# Fitting an antibody to the charged surface of a RelE/StbE toxin

How does a binder grip a surface where acids, arginines, exposed backbone and hydrophobic side chains lie close together? Burying a polar group costs it its water, so each needs a suitable partner. This is the problem posed by our target, an addiction module toxin of the RelE/StbE family from Alphaproteobacteria.

Target sequence: MRIRATSSAERDLVGIRRYISVDNPRAAQRVVGRIRSSAMRLVDQPEIGRPGERDGTREWVVSGLPYIIVYRVDWTRAEIVLLNVFHGAQDR

Starting antibody Fv: VH: QVKLVESGGGVVQPGRSLRLSCEASGFTVSDYDMHWVRQAPGKGLEWVAVIDYHGGYQYYADSVKGRFTISRDNSKNTVFMQMDSLRAEDTAVYYCHRDPQSRRDYSEYWGQGTLVTVSS VL: DIQMTQSPSTLSASVGDRVTITCRASQFILNYVAWYQQKPGKAPKLLIYKAKSLQSGVPSRFSGSGSETHFTLTISSLQPDDVATYYCQEDASSLWTFGQGTKVEIK

Modelled complex:
């Protein structure tokens, strides 16, 4: 399987980077990198994430960080479709 | 009415196999992530395995990986666990459990449990 | 793997006492903690999900709190019916981990 990010997920990542960059630009780069790296586990284990709040979605908690990747599996295209990335305190 | 009934437990010698069944009624098993959770006598709860509602992937606790296999037969609305190479430490009551997070309804259901005893 | 360290192992209190049970995760799991009650010979019963949400039919004297790595279950006024073993559980993924359990007794 391969990963595809929606425009919404890409906007979320940009927002996270900007938010962290206010105080620590190097940490922002590392956090976004860790989020993207964490999503790669879904390639081998597509349904390791817990069942999501929206029907047909799953949620993957980024190890050691307060971020959630909301995704779905497109079995027809063999894709992991990243839908959103939220901070754990955000209302979804 | 939602109901889960486990069966297939018993007394066996180490190295032997058992197959557990969890028959569901009142819901479709392929709509939910389904788990096995076990409890050794006088001990705490231990998660064992999950089969996802899509049915494509299964995950196992390290303590049973390679020995136990969770599976599902949708036509029988039944979840199974094949337990091979049984050890004394596998002695437990085994519960079938419907994941309350599935389908966002947060309803949880457990079976009554089935006892597996592995002893010489 | 995520470890859930629950304390205390046993707790003895009087009827009407406020009881607090704590659970610590070995890494951030956000609010993905459930609390279960189990009486001898019975299957576990879900009390709290998502750290703070009370399951339907559970008495309001039960409450959950915490986030990230530290979580608590509180019984505001202990009743005889609350004698049981309590487990925290992380469900941040399809893989689950339970705490060791806390046995609650009446003095």
């Amino acid at each position: 399987m391969r990963i595809r990010a929606t425009s919404s997920a890409e906007r979320d990542l940009v927002g996270i980077r900007r938010y962290i960059s206010v105080d620590n630009p190097r940490a922002a780069q590392r956090v976004v990198g860790r989020i993207r790296s964490s999503a790669m586990r879904l390639v081998d284990q597509p349904e390791i994430g817990r069942p999501g709040e929206r029907d047909g979605t799953r949620e993957w908690v980024v190890s050691g960080l307060p971020y959630i990747i909301v995704y779905r599996v497109d079995w027809t295209r063999a894709e992991i479709v990243l839908l959103n990335v939220f901070h754990g305190a955000q209302d979804r | 009415q939602v109901k889960l009934v486990e069966s297939g437990g018993g007394v066996v010698q180490p190295g032997r196999s058992l197959r557990l069944s969890c028959e569901a009624s009142g819901f479709t098993v392929s709509d939910y992530d389904m788990h096995w959770v076990r409890q050794a006598p006088g001990k705490g709860l231990e998660w064992v395995a999950v089969i996802d509602y899509h049915g494509g992937y299964q995950y196992y606790a390290d303590s049973v990986k390679g020995r136990f296999t969770i599976s599902r037969d949708n036509s029988k609305n039944t979840v199974f666990m094949q337990m091979d190479s049984l050890r004394a430490e596998d002695t437990a009551v085994y519960y079938c459990h419907r994941d309350p997070q599935s389908r966002r309804d947060y309803s949880e259901y457990w079976g009554q449990g089935t006892l597996v005893t592995v002893s010489s | 793997d995520i470890q859930m360290t629950q304390s205390p192992s046993t707790l003895s209190a009087s009827v009407g006492d406020r009881v607090t049970i704590t659970c610590r995760a070995s890494q951030f799991i956000l609010n993905y903690v459930a609390w279960y009650q189990q009486k001898p010979g019975k299957a576990p019963k879900l009390l709290i999900y998502k750290a703070k949400s009370l399951q339907s039919g559970v008495p309001s004297r039960f409450s959950g709190s915490g986030s990230e790595t530290h979580f608590t279950l509180t019984i505001s006024s202990l009743q005889p019916d609350d004698v049981a073993t309590y487990y925290c559980q992380e469900d941040a993924s399809s893989l689950w981990t339970f705490g060791q359990g806390t046995k609650v007794e009446i003095k």

Every verdict on binding rests on a prediction, and the structures too are computed rather than measured. Antibody residues carry H: (heavy) or L: (light) and are numbered sequentially along each chain; unprefixed residues belong to the target. Each step mutates the running best, initially the starting Fv.

## H:Tyr59Lys + L:Ala92Gly + L:Ser94Leu

What follows from reshaping CDR-H2 and CDR-L3 together? Predicted affinity is far lower, with no reliable pose. H:Tyr59 and L:Ser94 both hydrogen-bond to the backbone of Glu47 and Ile48. Lysine lacks the ring and leucine the hydroxyl, so either could be responsible.

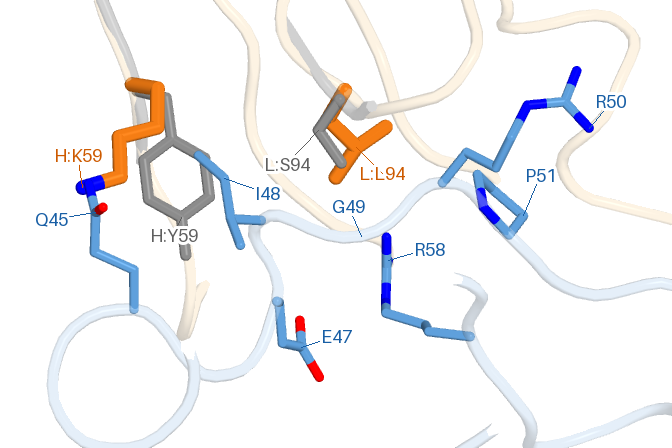
H:Tyr59Lys and L:Ser94Leu, overlaid on the earlier pose near Glu47, Ile48 and Gly49, with old side chains gray, new ones orange and target residues blue. Throughout, dashed lines are the polar contacts of just the one model drawn; the text follows the consensus of the predictions, so the two can differ.

## H:Asp52Gln + L:Leu30Asn

How do amides fare in CDR-H2 and CDR-L1? The modelled interface improves greatly, making this the running best. H:Asp52 sat against the like-charged Glu47; neutral glutamine hydrogen-bonds to that residue's backbone and to Arg58. L:Asn30 keeps only Ile68 from leucine's broader packing. Relieved repulsion is a plausible cause, though neither mutation is tested alone.

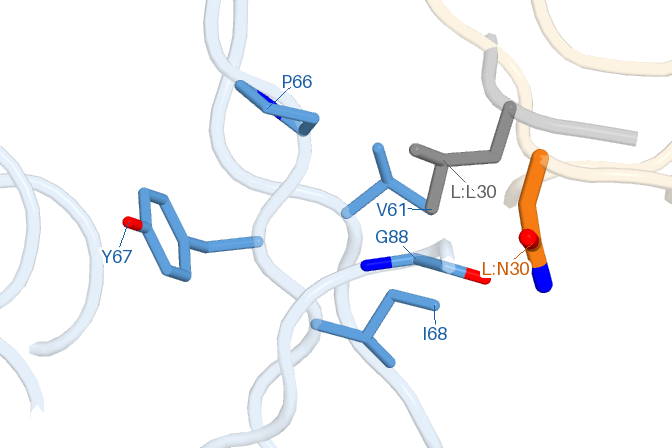
L:Leu30Asn beside Val61, Pro66 and Ile68.

## L:Asn30Thr + L:Tyr32Leu + L:Ala92Gly

What about these substitutions in CDR-L1 and CDR-L3? The variant ranks far lower and finds no dependable pose. L:Tyr32 lay against Arg50, Val61 and Ile68 while hydrogen-bonding to Glu59. Leucine cannot do both jobs, making it a likely contributor.

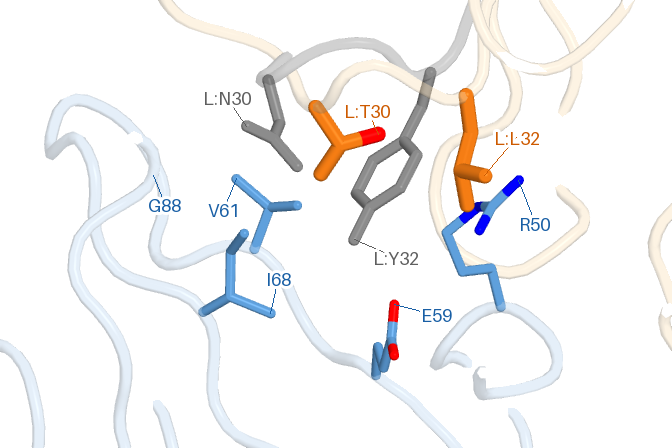
L:Tyr32Leu and L:Asn30Thr, overlaid on the earlier pose near Glu59, Val61 and Ile68.

## H:Asp33Asn + L:Ala92Ser + L:Ser93His

What if CDR-H1 loses a charge while CDR-L3 gains bulk? Predicted affinity is essentially unchanged, and the running best stays. The salt bridge from H:Asp33 to Arg58 disappears, L:Ser92 meets Val61, and L:His93 rests on Trp60 as serine did. Gains and losses may cancel.

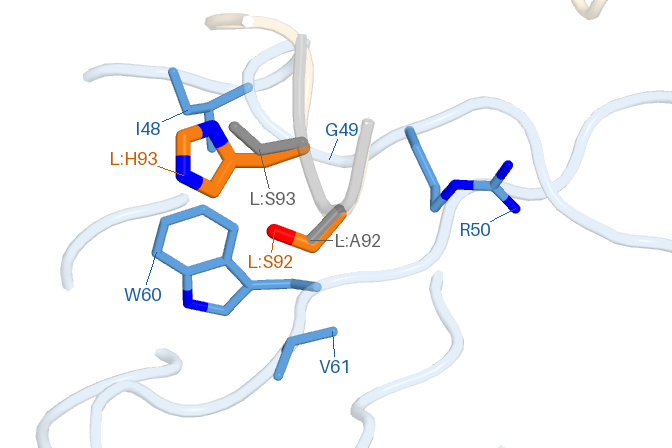
L:Ser93His and L:Ala92Ser near Trp60 and Val61.

## H:Tyr57Phe + L:Tyr32Phe + L:Lys50Leu

Do two hydroxyls and a CDR-L2 charge matter? Removing them is expected to hurt badly, and no credible pose emerges. Phenylalanine cannot make L:Tyr32's hydrogen bond to Glu59, nor leucine L:Lys50's salt bridge to Glu53. Rings alone appear insufficient, although the losses cannot be separated.

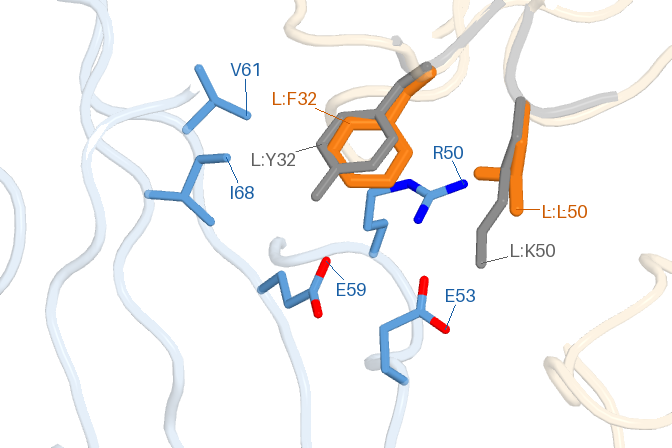
L:Tyr32Phe and L:Lys50Leu, overlaid on the earlier pose near Glu53 and Glu59.

## H:Tyr59Met + L:Asp91Asn

How do a flexible chain in CDR-H2 and an amide in CDR-L3 perform? The design ranks lower. Methionine keeps the Ile48 packing but loses tyrosine's hydrogen bonds to the target backbone. L:Asn91 still hydrogen-bonds to Arg50, but without aspartate's charge attraction.

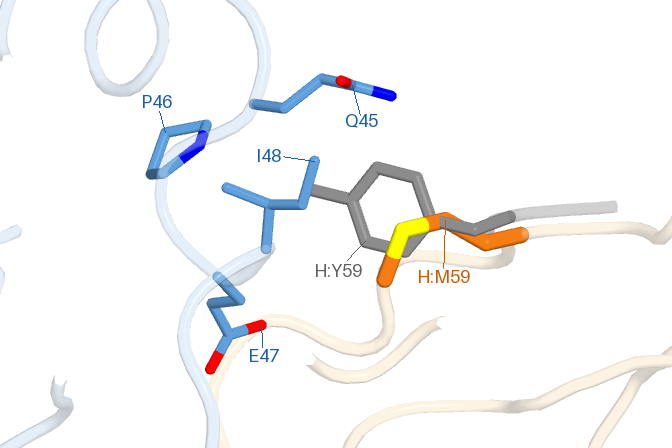
H:Tyr59Met beside Gln45, Glu47 and Ile48.

## H:Tyr57Asn + L:Asn30Tyr + L:Leu95Ile

What if a ring leaves CDR-H2 and another enters CDR-L1? The modelled interface deteriorates. L:Tyr30 reaches Phe86, Gly88 and Arg92, and L:Ile95 stays on Ile48. However, H:Asn57 gives up packing on Pro46 and Trp75, and neighbouring backbone bonds to Glu47 vanish, perhaps outweighing the gains.

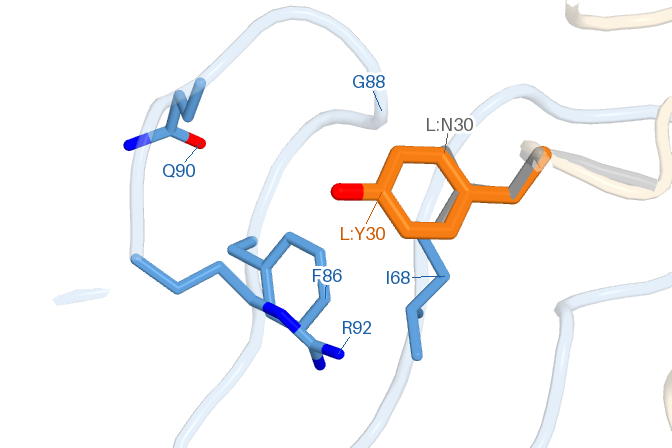
L:Asn30Tyr among Ile68, Phe86, Gly88 and Arg92.

## H:Tyr59Leu + L:Ser93Arg

What do leucine in CDR-H2 and arginine in CDR-L3 bring? Predicted affinity is much lower. L:Arg93 adds a hydrogen bond to Val61's backbone, but H:Leu59 only grazes Gln45, Glu47 and Ile48. The missing tyrosine probably dominates.

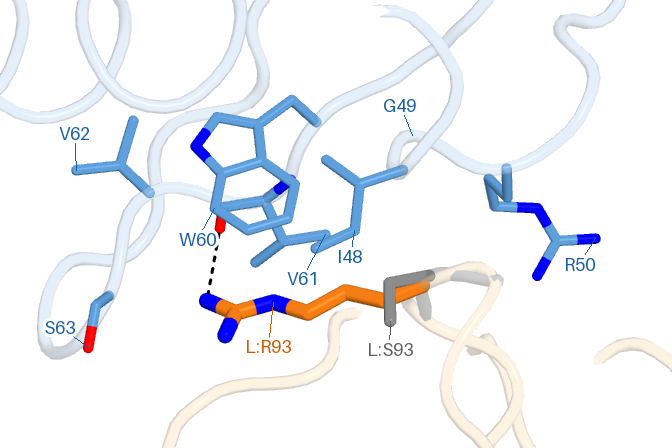
L:Ser93Arg near Trp60 and Val61.

## H:Tyr59Ile + H:Gln101Tyr

And isoleucine in CDR-H2, with tyrosine in CDR-H3? This pair ranks far lower. H:Ile59 retains only Ile48 packing, while H:Tyr101 forfeits glutamine's hydrogen bond to Arg50 and merely brushes Pro51. Hydrophobic bulk seems a poor replacement for these polar contacts.

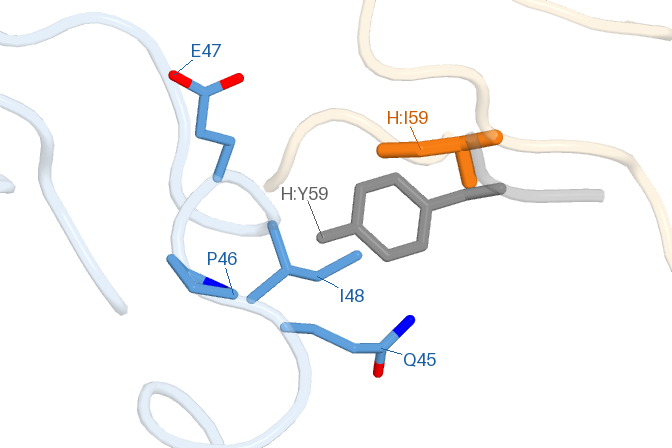
H:Tyr59Ile beside Gln45, Glu47 and Ile48.

## H:Gly56Arg + H:Tyr59Lys + L:Ala92Arg

How does the site respond to added positive charge in CDR-H2 and CDR-L3? Predicted affinity is far lower, and the pose is unresolved. Besides removing H:Tyr59, these mutations put long chains where H:Gly56's backbone bonded to Glu47 and where L:Ala92 lay near Arg50. Crowding or repulsion may contribute.

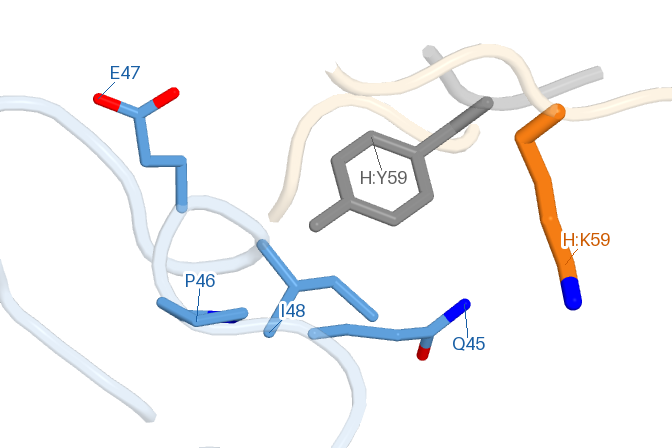
H:Tyr59Lys near Gln45, Glu47 and Ile48.

## H:Tyr53Phe + L:Tyr32Asn

What happens when tyrosines in CDR-H2 and CDR-L1 are replaced? The change is expected to hurt severely, leaving no trustworthy pose. H:Tyr53 hardly met the target, so suspicion falls on L:Asn32, probably too short to cover Val61 and Ile68 and reach Glu59.

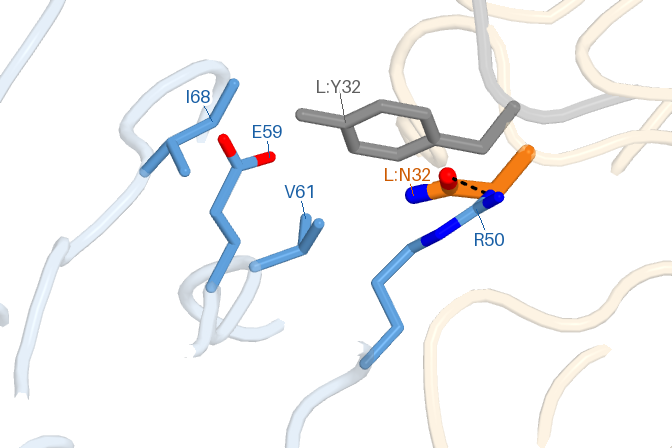
L:Tyr32Asn near Glu59, Val61 and Ile68.

## H:His54Asp + H:Gln101Lys + H:Ser102Thr

What does an acid in CDR-H2 do alongside a base in CDR-H3? The design ranks higher and becomes the running best. H:Asp54 trades histidine's Trp75 contacts for a salt bridge to Arg58, and H:Lys101 packs against Arg50 and Pro51. H:Thr102, like serine, skims Pro51. Both new charges also approach like charges, Glu47 and Arg50 respectively, so the contacts only partly explain the gain.

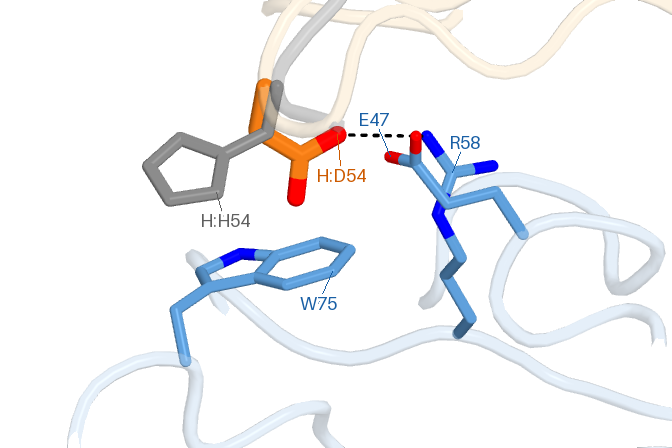
H:His54Asp among Glu47, Arg58 and Trp75.

## H:Pro100Arg + L:Trp96Leu

What comes of replacing ring side chains in CDR-H3 and CDR-L3? Predicted affinity is higher, and this becomes the running best. Neither original residue touched the target consistently. Now H:Arg100 hydrogen-bonds to Pro51's backbone, despite nearby Arg50, and L:Leu96 packs against Arg50. H:Asp99 gains a salt bridge to Arg50 and H:Arg103 a backbone bond to Gly52, while H:Lys101 disengages, suggesting that CDR-H3 resettles.

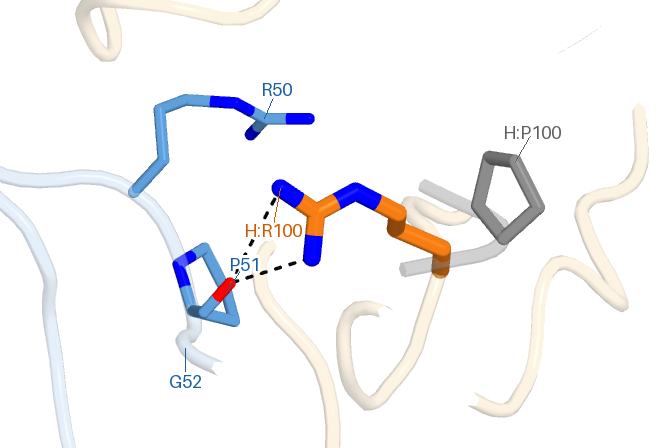
H:Pro100Arg near Arg50, Pro51 and Gly52.

## H:Arg100Tyr + H:Arg104Gly

What if CDR-H3 sheds two arginines? The modelled interface deteriorates. H:Tyr100 loses the bond to Pro51, and H:Gly104 cannot form arginine's salt bridge with Glu53. The H:Asp99 bridge to Arg50 also goes, so the loop's arrangement may depend on these residues.

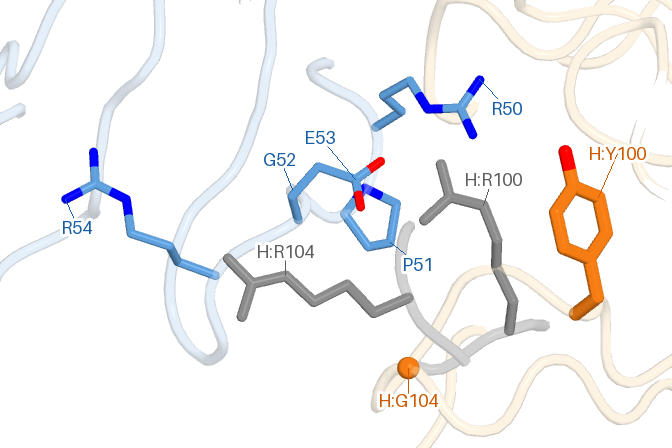
H:Arg100Tyr and H:Arg104Gly near Arg50, Pro51 and Glu53.

## H:Gln52Leu + H:Asp54Lys + L:Ser94Leu

How do two leucines and a charge reversal fare in CDR-H2 and CDR-L3? They are expected to hurt greatly. The leucines still pack, but lose the hydrogen bonds that H:Gln52 and L:Ser94 made to the Glu47–Gly49 backbone. H:Lys54 scarcely reaches Glu47, so its opposite charge probably offers little compensation.

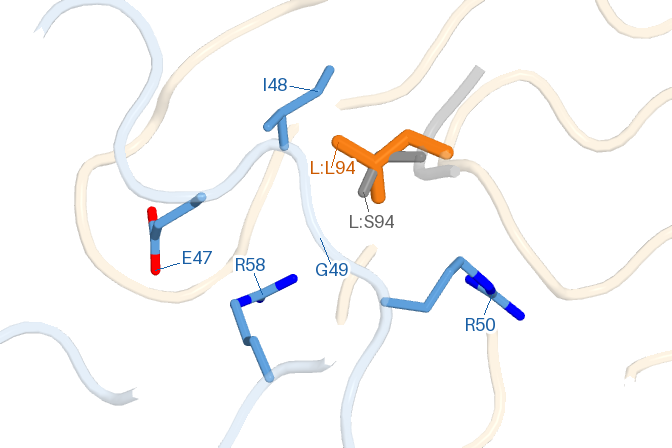
L:Ser94Leu beside Glu47, Ile48 and Gly49.

## H:Tyr53Phe + L:Tyr32Asp

What about phenylalanine in CDR-H2 with an acid in CDR-L1? The variant ranks far lower. H:Phe53 gains packing on Arg58, but L:Asp32 loses tyrosine's hydrogen bonds to Glu59 and Arg92 and its cover of Val61 and Ile68. As with the other replacements here, the combination of ring and hydroxyl seems to be missed.

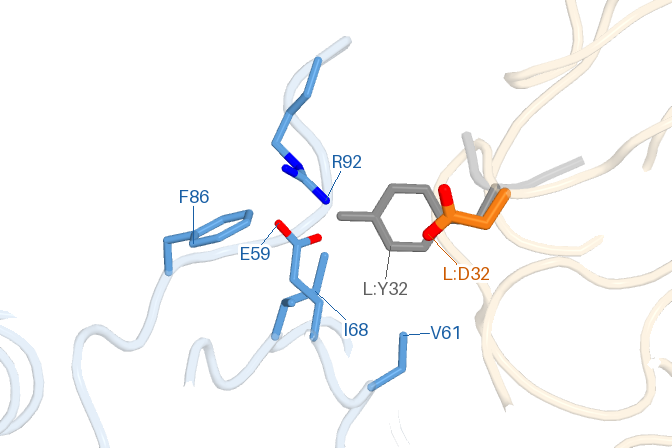
L:Tyr32Asp near Glu59, Val61, Ile68 and Arg92.

## The resulting design and what the target wants

The best design carries H:Asp52Gln + H:His54Asp + H:Pro100Arg + H:Gln101Lys + H:Ser102Thr + L:Leu30Asn + L:Trp96Leu. Its interface is confidently modelled, and its predicted affinity is far higher than at the start.

Final sequence: VH: QVKLVESGGGVVQPGRSLRLSCEASGFTVSDYDMHWVRQAPGKGLEWVAVIQYDGGYQYYADSVKGRFTISRDNSKNTVFMQMDSLRAEDTAVYYCHRDRKTRRDYSEYWGQGTLVTVSS VL: DIQMTQSPSTLSASVGDRVTITCRASQFINNYVAWYQQKPGKAPKLLIYKAKSLQSGVPSRFSGSGSETHFTLTISSLQPDDVATYYCQEDASSLLTFGQGTKVEIK

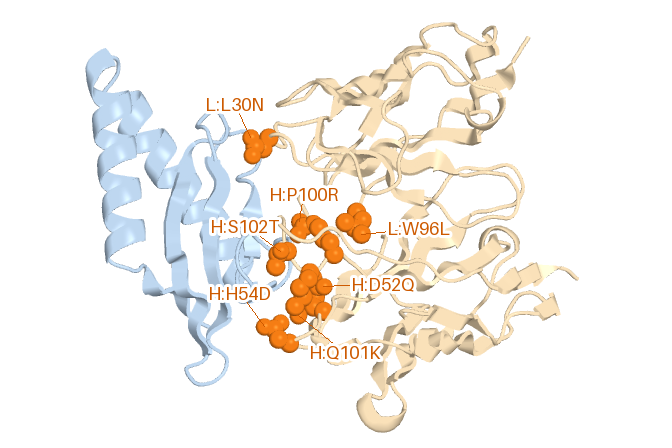
The final complex, with the target pale blue, the binder pale orange and side chains that differ from the start as orange spheres.

The predictions favor hydrogen-bonding partners for the exposed Glu47–Gly49 backbone: tyrosine at H:59, serine at L:94 and neutral glutamine at H:52. They also favor tyrosine at H:57, against Pro46 and Trp75, and at L:32, where one side chain covers Val61 and Ile68 while bonding to Glu59 and Arg92.

Around Arg50, the preferred design places acids at L:91 and H:99 and leucine at L:96, with arginines at H:100 and H:104 engaging the Pro51 backbone and Glu53.

Since mutations always come in groups, individual credit remains an inference. Still, the predictions argue against replacing H:Tyr59 or L:Tyr32, and against exchanging the target backbone's polar partners for purely hydrophobic side chains.